User: A tryptophan sits in a helix at this site on acyl dehydratase, from the Terrabacteria group, and I have an 86-residue minibinder for it.

Target: MIDPNVLPVRPASLAELQQLIGKEIGPTDWHEVTQERVDAFAEVTGDQQWIHVDPERAAASPLGGTIAHGLYSLALGPAFSYTLLALDGFAHGLNYGYDKVRFPAPLPVGSRIRMRLTLLAADPVPGGIQLRAQHVVEREGGEKPIVVAESLARVVERGD

Starting binder: GPLYPEDETRPVEGNVYLQLAMNRPNPDDPDLYTVTAGYDTTGNGEIDAWVDVDVPKELLEDFDKTDEFSEEVLEAIAEAIREALQ

The predicted pose of the binder on its target:
């Protein structure tokens, strides 16, 4: 029996993955959303809209300050996930995509965020096992999550 | 919730696009929420204008469950934007 309260959780088989279905894992430690990090994300992605990178203009707007890109928070999902659900018990795995992504609330720069993960499904597919996991990213003091996503991954059991 | 489009914007008319909507309880009427919407009037990808729309809180019941604004709320926002452009 895998204990979802001992992190990271380390399943190594389909049966162990299936034991985790429906169990919330987390939260991660808090991550600080700094202007420097948001500026770096804007530079790397090319999304330089003033709502993310111009603190004076954003402070004078109804936003009251800059906000992170929704995709900034989504992109942290794999790093957060590694601290919650380690898949190194499998021969290899791939991030396969997402089915749903929503950004229910803006993320003010200066906030702290953390993630919770719930495995929704683990299904055999040709060549391996497809995992579906809900990622929920919350802001400290927030009432709505800033990201709700269903991640897809594919893993292969070890052959021996 | 907010439209955080790496690539999601909602056309209103012509080159005008709704980009962001935030809601909060109306401080003066407990039966209303205020939606603050940021929109792009030129099609250049940047918010350059804002509008507030008061909606009955019942219209946000789907948002509370799905984390998406209903089409009725989105149309109310679009109509407010069209009025502001006149």
């Amino acid at each position: 029996m895998i204990d979802p309260n001992v992190l990271p959780v380390r399943p190594a088989s389909l049966a162990e993955l299936q034991q985790l279905i429906g169990k919330e894992i987390g939260p991660t430690d808090w991550h600080e959303v700094t202007q420097e990090r948001v500026d770096a994300f804007a530079e790397v992605t090319g999304d330089q809209q003033w709502i993310h990178v111009d603190p004076e203009r954003a402070a004078a707007s109804p936003l009251g300050g800059t906000i992170a890109h929704g995709l900034y928070s989504l992109a942290l999902g794999p790093a957060f996930s590694y601290t919650l659900l380690a898949l190194d018990g499998f021969a290899h795995g791939l991030n396969y995509g997402y089915d749903k992504v929503r950004f229910p609330a803006p993320l003010p720069v200066g906030s702290r965020i953390r993630m919770r993960l719930t495995l929704l499904a683990a299904d055999p597919v040709p060549g391996g096992i497809q995992l579906r996991a809900q990622h929920v990213v919350e802001r400290e003091g927030g009432e709505k999550p800033i990201v709700v996503a269903e991640s897809l991954a594919r893993v292969v059991e070890r052959g021996d | 919730g907010p439209l955080y489009p790496e690539d999601e914007t909602r056309p209103v008319e012509g080159n005008v696009y709704l980009q962001l909507a935030m809601n909060r309880p109306n401080p003066d009427d407990p039966d209303l929420y205020t939606v603050t919407a940021g929109y792009d009037t030129t099609g250049n990808g940047e918010i350059d204008a804002w509008v507030d729309v008061d909606v009955p809180k019942e219209l946000l019941e789907d948002f509370d469950k799905t984390d998406e604004f209903s089409e009725e709320v989105l149309e109310a926002i679009a109509e407010a934007i069209r009025e502001a452009l006149q």

Model: All structures and binding effects here come from computation, not measurement. Each mutant is compared with the template, the best design so far. Residues belong to the binder unless marked as the target's.

User: Before I order W50→F, D67→E and E68→M, do they hurt predicted binding?

Model: Strand residue W50 rests against target W50, S61, P62 and L63, while loop residues D67 and E68 form salt bridges with target K144 and R102, respectively. Yes, predicted binding suffers. The binder shifts, F50 loses target S61, and E67 takes over target R102. The smaller ring or missing lysine bridge could be responsible.

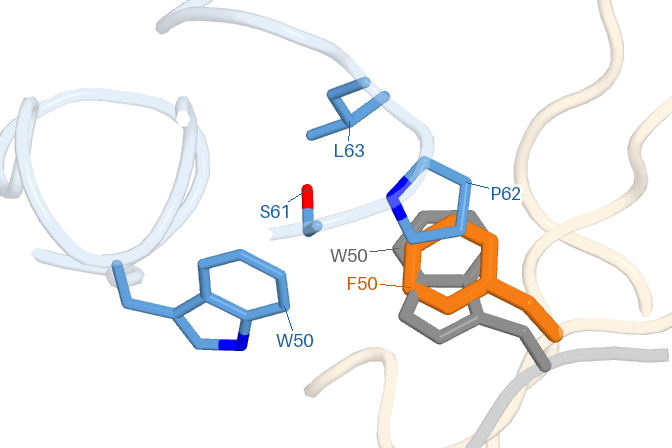
W50→F beside target W50, S61, P62 and L63, with the old side chain gray, the new orange and the target blue. In every panel, a dashed line is a polar contact in that particular model; the text goes by what most predictions agree on, which may be fewer bonds.

User: Where does E6→H, E46→L and E68→D land relative to the template?

Model: E6 touches target L71 near the like-charged target D47, and loop residue E46 meets target Q49 and W50. The mutant is predicted below the template. D68 keeps its bridge, but H6 disengages and L46 loses target W50, suggesting that lost packing matters.

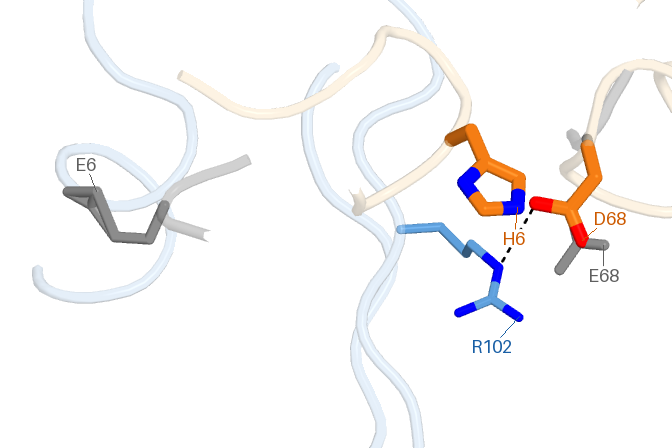
E6→H and E68→D, overlaid, with target R102.

User: Do W50→M, F63→Y and E68→W weaken or strengthen the association?

Model: Helix residue F63 holds target K144 through packing and a backbone hydrogen bond. The mutations greatly weaken the modelled association. No reliable placement emerges, so contacts cannot identify the cause.

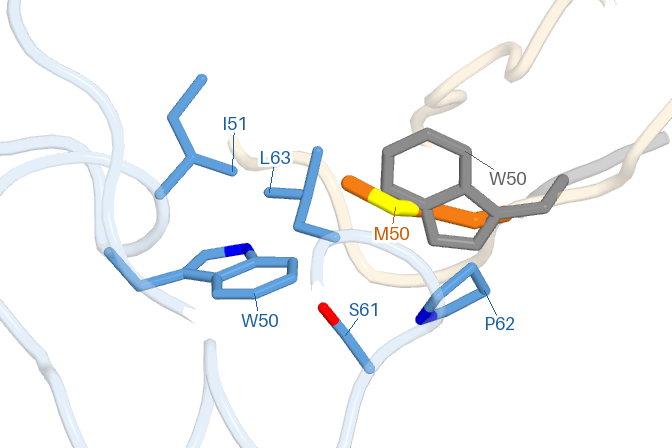
W50→M beside target W50, P62 and L63.

User: Would Y4→T, F63→L and D67→T hurt?

Model: Y4, on the first strand, lies against target I67, G70 and F103. Yes, predicted binding drops. The binder shifts, T4 and L63 only graze the target, and T67 lacks the salt bridge. The smaller side chains at 4 and 63 probably cover less surface.

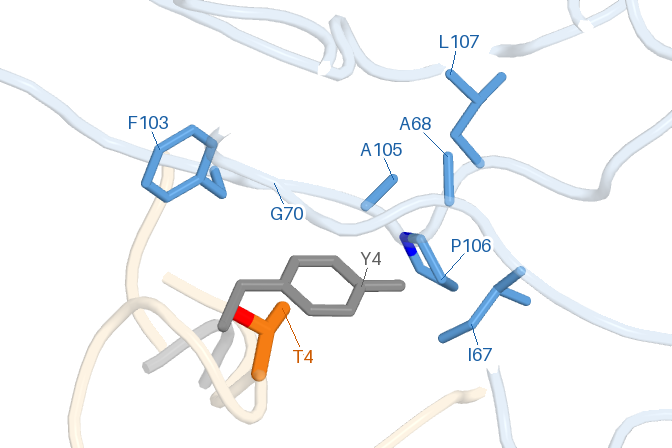
Y4→T beside target I67, G70 and F103.

User: How does Y4→F, E6→D and E68→V compare?

Model: The originals reach target F103, L71 and R102, respectively, and the mutant is predicted below the template. F4 and D6 make no lasting contact, and V68 cannot pair with the arginine's charge. Any of these losses could contribute.

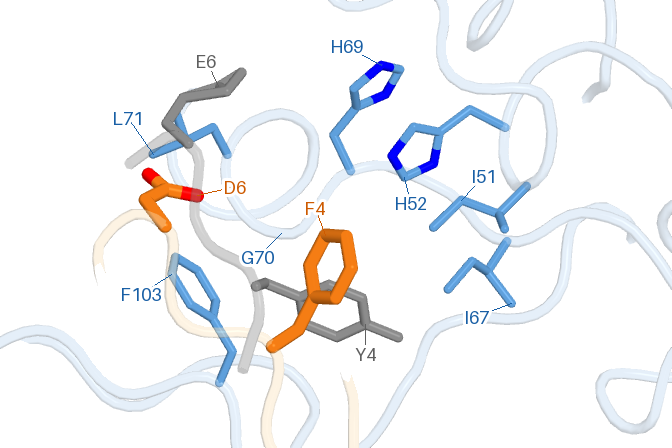
Y4→F and E6→D near target I67, L71 and F103.

User: Do G1→L, P2→A and D64→E weaken or strengthen it?

Model: P2 lies along target P104, A105 and P106, while G1 and D64 only brush the target. They do neither in the prediction, so the template stays. L1 picks up target P106, perhaps offsetting the looser A2.

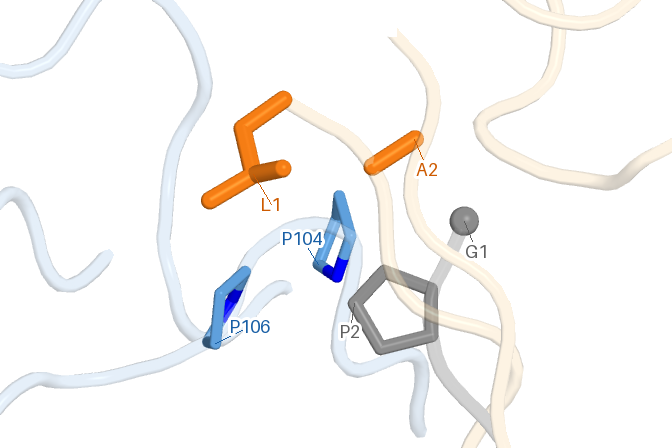
G1→L and P2→A, overlaid, with target P104 and P106.

User: Before I order Y4→G, A49→T and D67→F, do they hurt?

Model: Y4 covers target F103, D67 meets target P104 and K144, and A49 has no stable partner. Yes, predicted binding suffers badly, with no dependable arrangement. Glycine may loosen the strand, but its effect is not isolated.

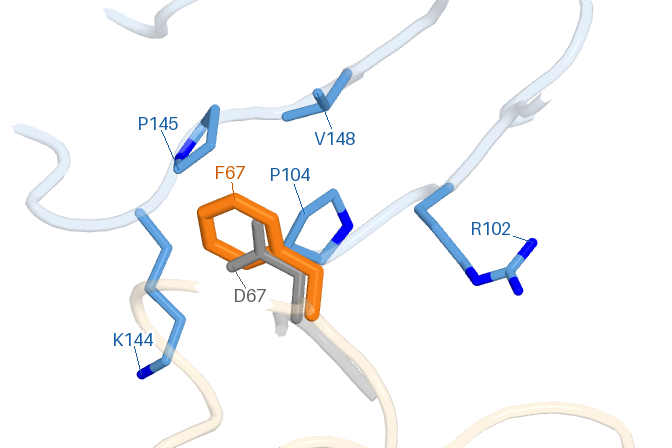
D67→F near target R102, P104 and K144.

User: Where does L20→F, T36→P and W50→Y land?

Model: All three occupy strands: L20 skims target L63 and I67, while T36 and W50 share target P62. The mutant is predicted far below the template, and its placement is uncertain. Proline lacks a backbone hydrogen-bond donor and might disrupt the sheet.

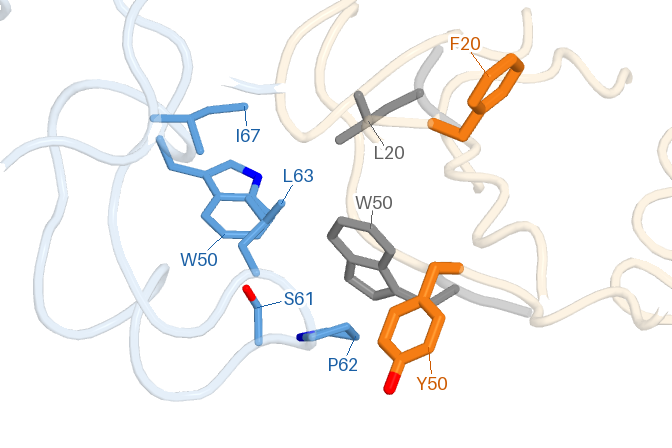
W50→Y and L20→F, overlaid, near target W50, L63 and I67.

User: Do Y4→L, I47→L and E68→Y weaken or strengthen the association?

Model: Loop residue I47 nestles against target W50 and I51, with backbone hydrogen bonds to target Q49 and W50. The modelled association weakens. L47 keeps those bonds but loses the packing, L4 disengages, and Y68 forms no salt bridge. These losses apparently outweigh a new bridge from E46 to target R57.

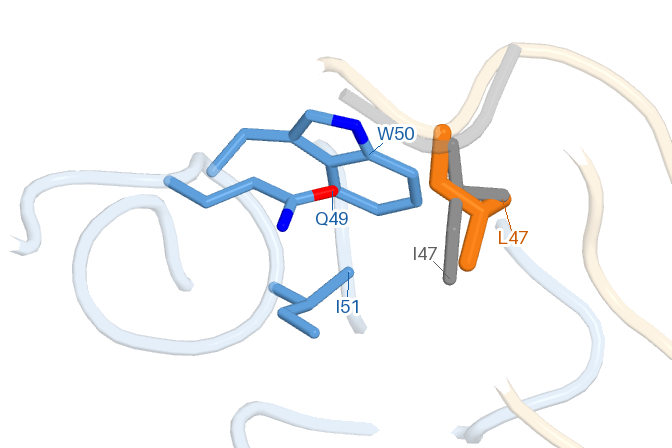
I47→L beside target Q49, W50 and I51.

User: Would P5→F, N23→A and D31→N hurt?

Model: Strand residues P5 and N23 and loop residue D31 have no steady target partners. No, they actually help predicted binding, and this becomes the template. The replacements make no steady contact either, but G1 hydrogen-bonds to target E143, L3 meets target K144, and Y4 pairs backbones with target P104. E6 also escapes target D47. The benefit seems indirect, perhaps because removing proline frees the first strand to pair.

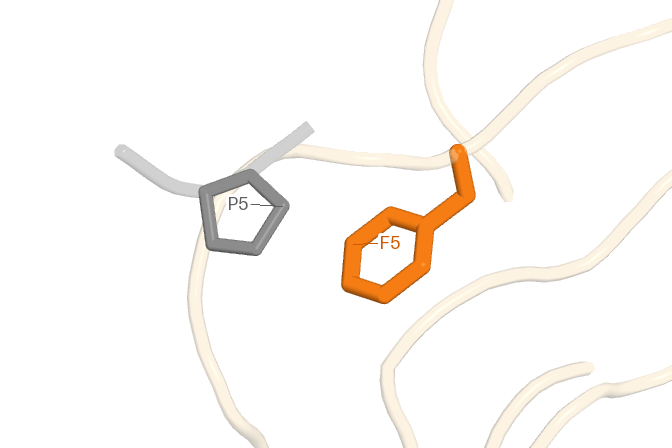
P5→F, overlaid, with no target residue close enough to draw.

User: Where does D7→Q, T66→D and D67→Y land?

Model: D7 has no stable partner, helix residue T66 grazes target R102, and D67 touches target R102 and P104 while bridging to target K144. The mutant is predicted above the template and replaces it. Y67 spreads over target R102, P104 and V148, D66 makes a backbone hydrogen bond to target R102, and Q7 brushes target I51 and H52. F5 now reaches target A105. Broader packing may repay the lost bridge, though no mutation earns sole credit.

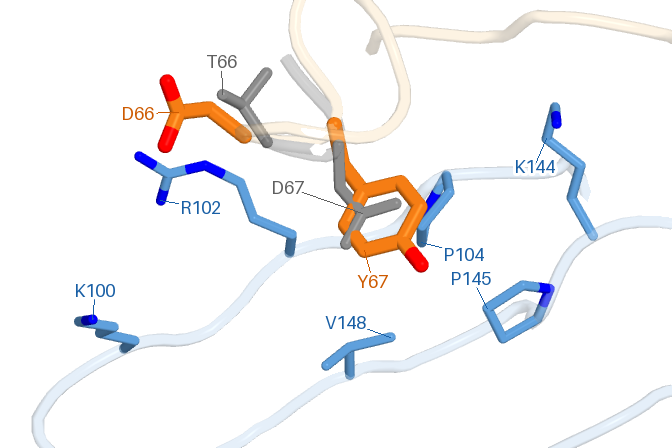
D67→Y and T66→D near target R102, P104 and V148.

User: Do F5→I, Q7→K and E68→F weaken or strengthen it?

Model: F5 now covers target P104 through P106 and pairs backbones with target P104, while E68 bridges to target R102. Predicted association weakens greatly. K7 gains bonds to target D47 and H52, but I5 and F68 hardly reach the target, probably costing two anchors.

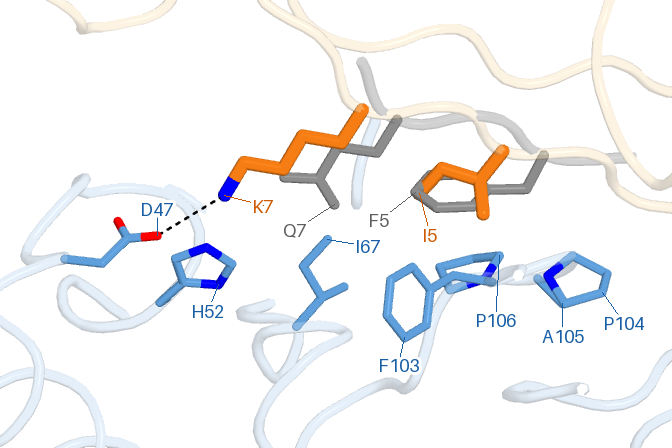
F5→I and Q7→K near target D47, H52 and P104.

User: Before I order L3→D, T42→D and A49→S, do they hurt?

Model: Only L3, in the opening loop, has a steady partner, target P106. No, they are essentially neutral in the prediction, and the template stays. D3 makes a backbone hydrogen bond to target K144 while P2 takes over target P106, plausibly an even trade.

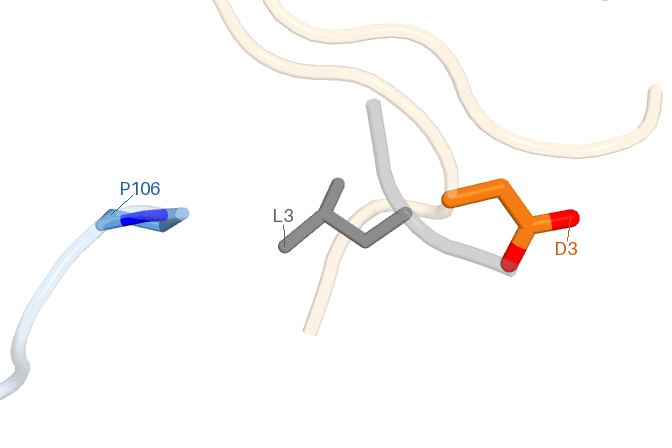
L3→D beside target P106.

User: How does Y4→D, Q19→E and E46→H compare?

Model: Y4 now leans on target K144, Q19 skims target Q49, and E46 touches target W50. The mutant is predicted below the template. D4 bridges to target K144, but E19 disengages and H46 trades target W50 for target Q49. The new charge pair apparently cannot replace the lost packing.

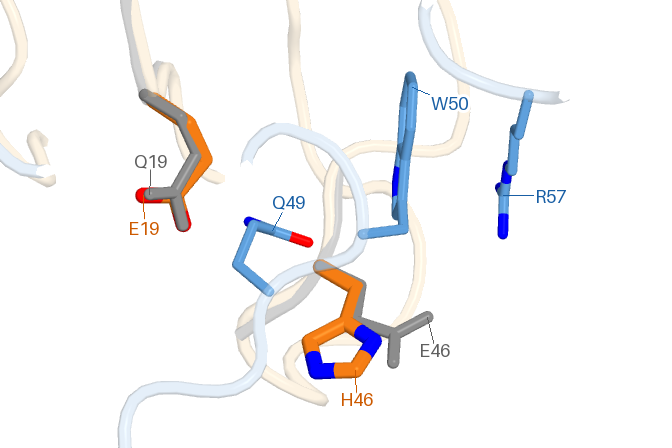
E46→H and Q19→E near target Q49, W50 and R57.

User: Do P2→K, L3→A and E68→Y weaken or strengthen the association?

Model: P2 grazes target E143 and K144, L3 covers target P106, and E68 pairs with target R102. The computed association weakens. All three replacements make only glancing contact, so the lost packing and salt bridge are likely causes.

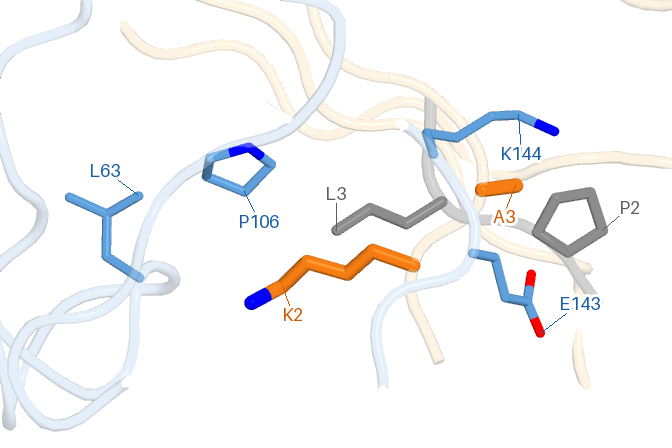
L3→A and P2→K near target P106, E143 and K144.

User: Would E46→I, D66→T and Y67→N hurt?

Model: E46 meets target W50, D66 bonds to target R102, and Y67 extends to target V148. Yes, predicted binding suffers. I46 and T66 only brush the target, and N67 keeps target R102 and P104 but misses target V148, perhaps for lack of the ring's reach.

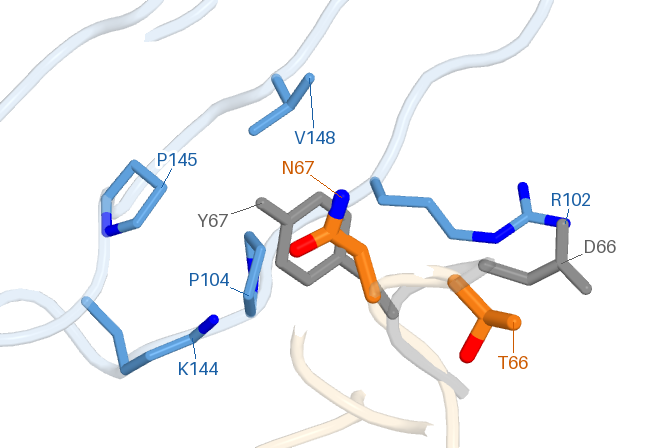
Y67→N and D66→T near target R102, P104 and V148.

User: Which design is best overall?

Model: The one carrying P5→F, N23→A, D31→N, D7→Q, T66→D and D67→Y. It is predicted to be far better than the start, with a confidently modelled interface.

Final binder: GPLYFEQETRPVEGNVYLQLAMARPNPDDPNLYTVTAGYDTTGNGEIDAWVDVDVPKELLEDFDKDYEFSEEVLEAIAEAIREALQ

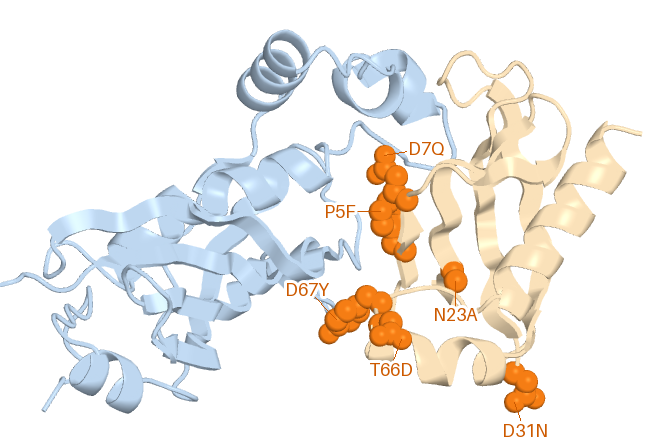
The final complex, with the target pale blue, the binder pale orange and the changed side chains as orange spheres.

User: What does this target want from a binder?

Model: The predictions favor aromatic rings against its proline-bearing loops: F5 along target P104 through P106, F63 on target P104 and K144, and Y67 across target R102, P104 and V148. At the other patch, they favor W50 against target W50, P62 and L63, supported by M22 and T36, with E46 and I47 also meeting the target's tryptophan. Backbone hydrogen bonds from F5, G45, I47 and D66 and two salt bridges, E68 to target R102 and D64 to target K144, complete the interface.

They disfavor replacing W50 or Y4, removing the acid at 68, and possibly putting proline in strands. New salt bridges do not rescue mutants that lose packing elsewhere. Because the mutations come in threes, each single-position preference remains an inference.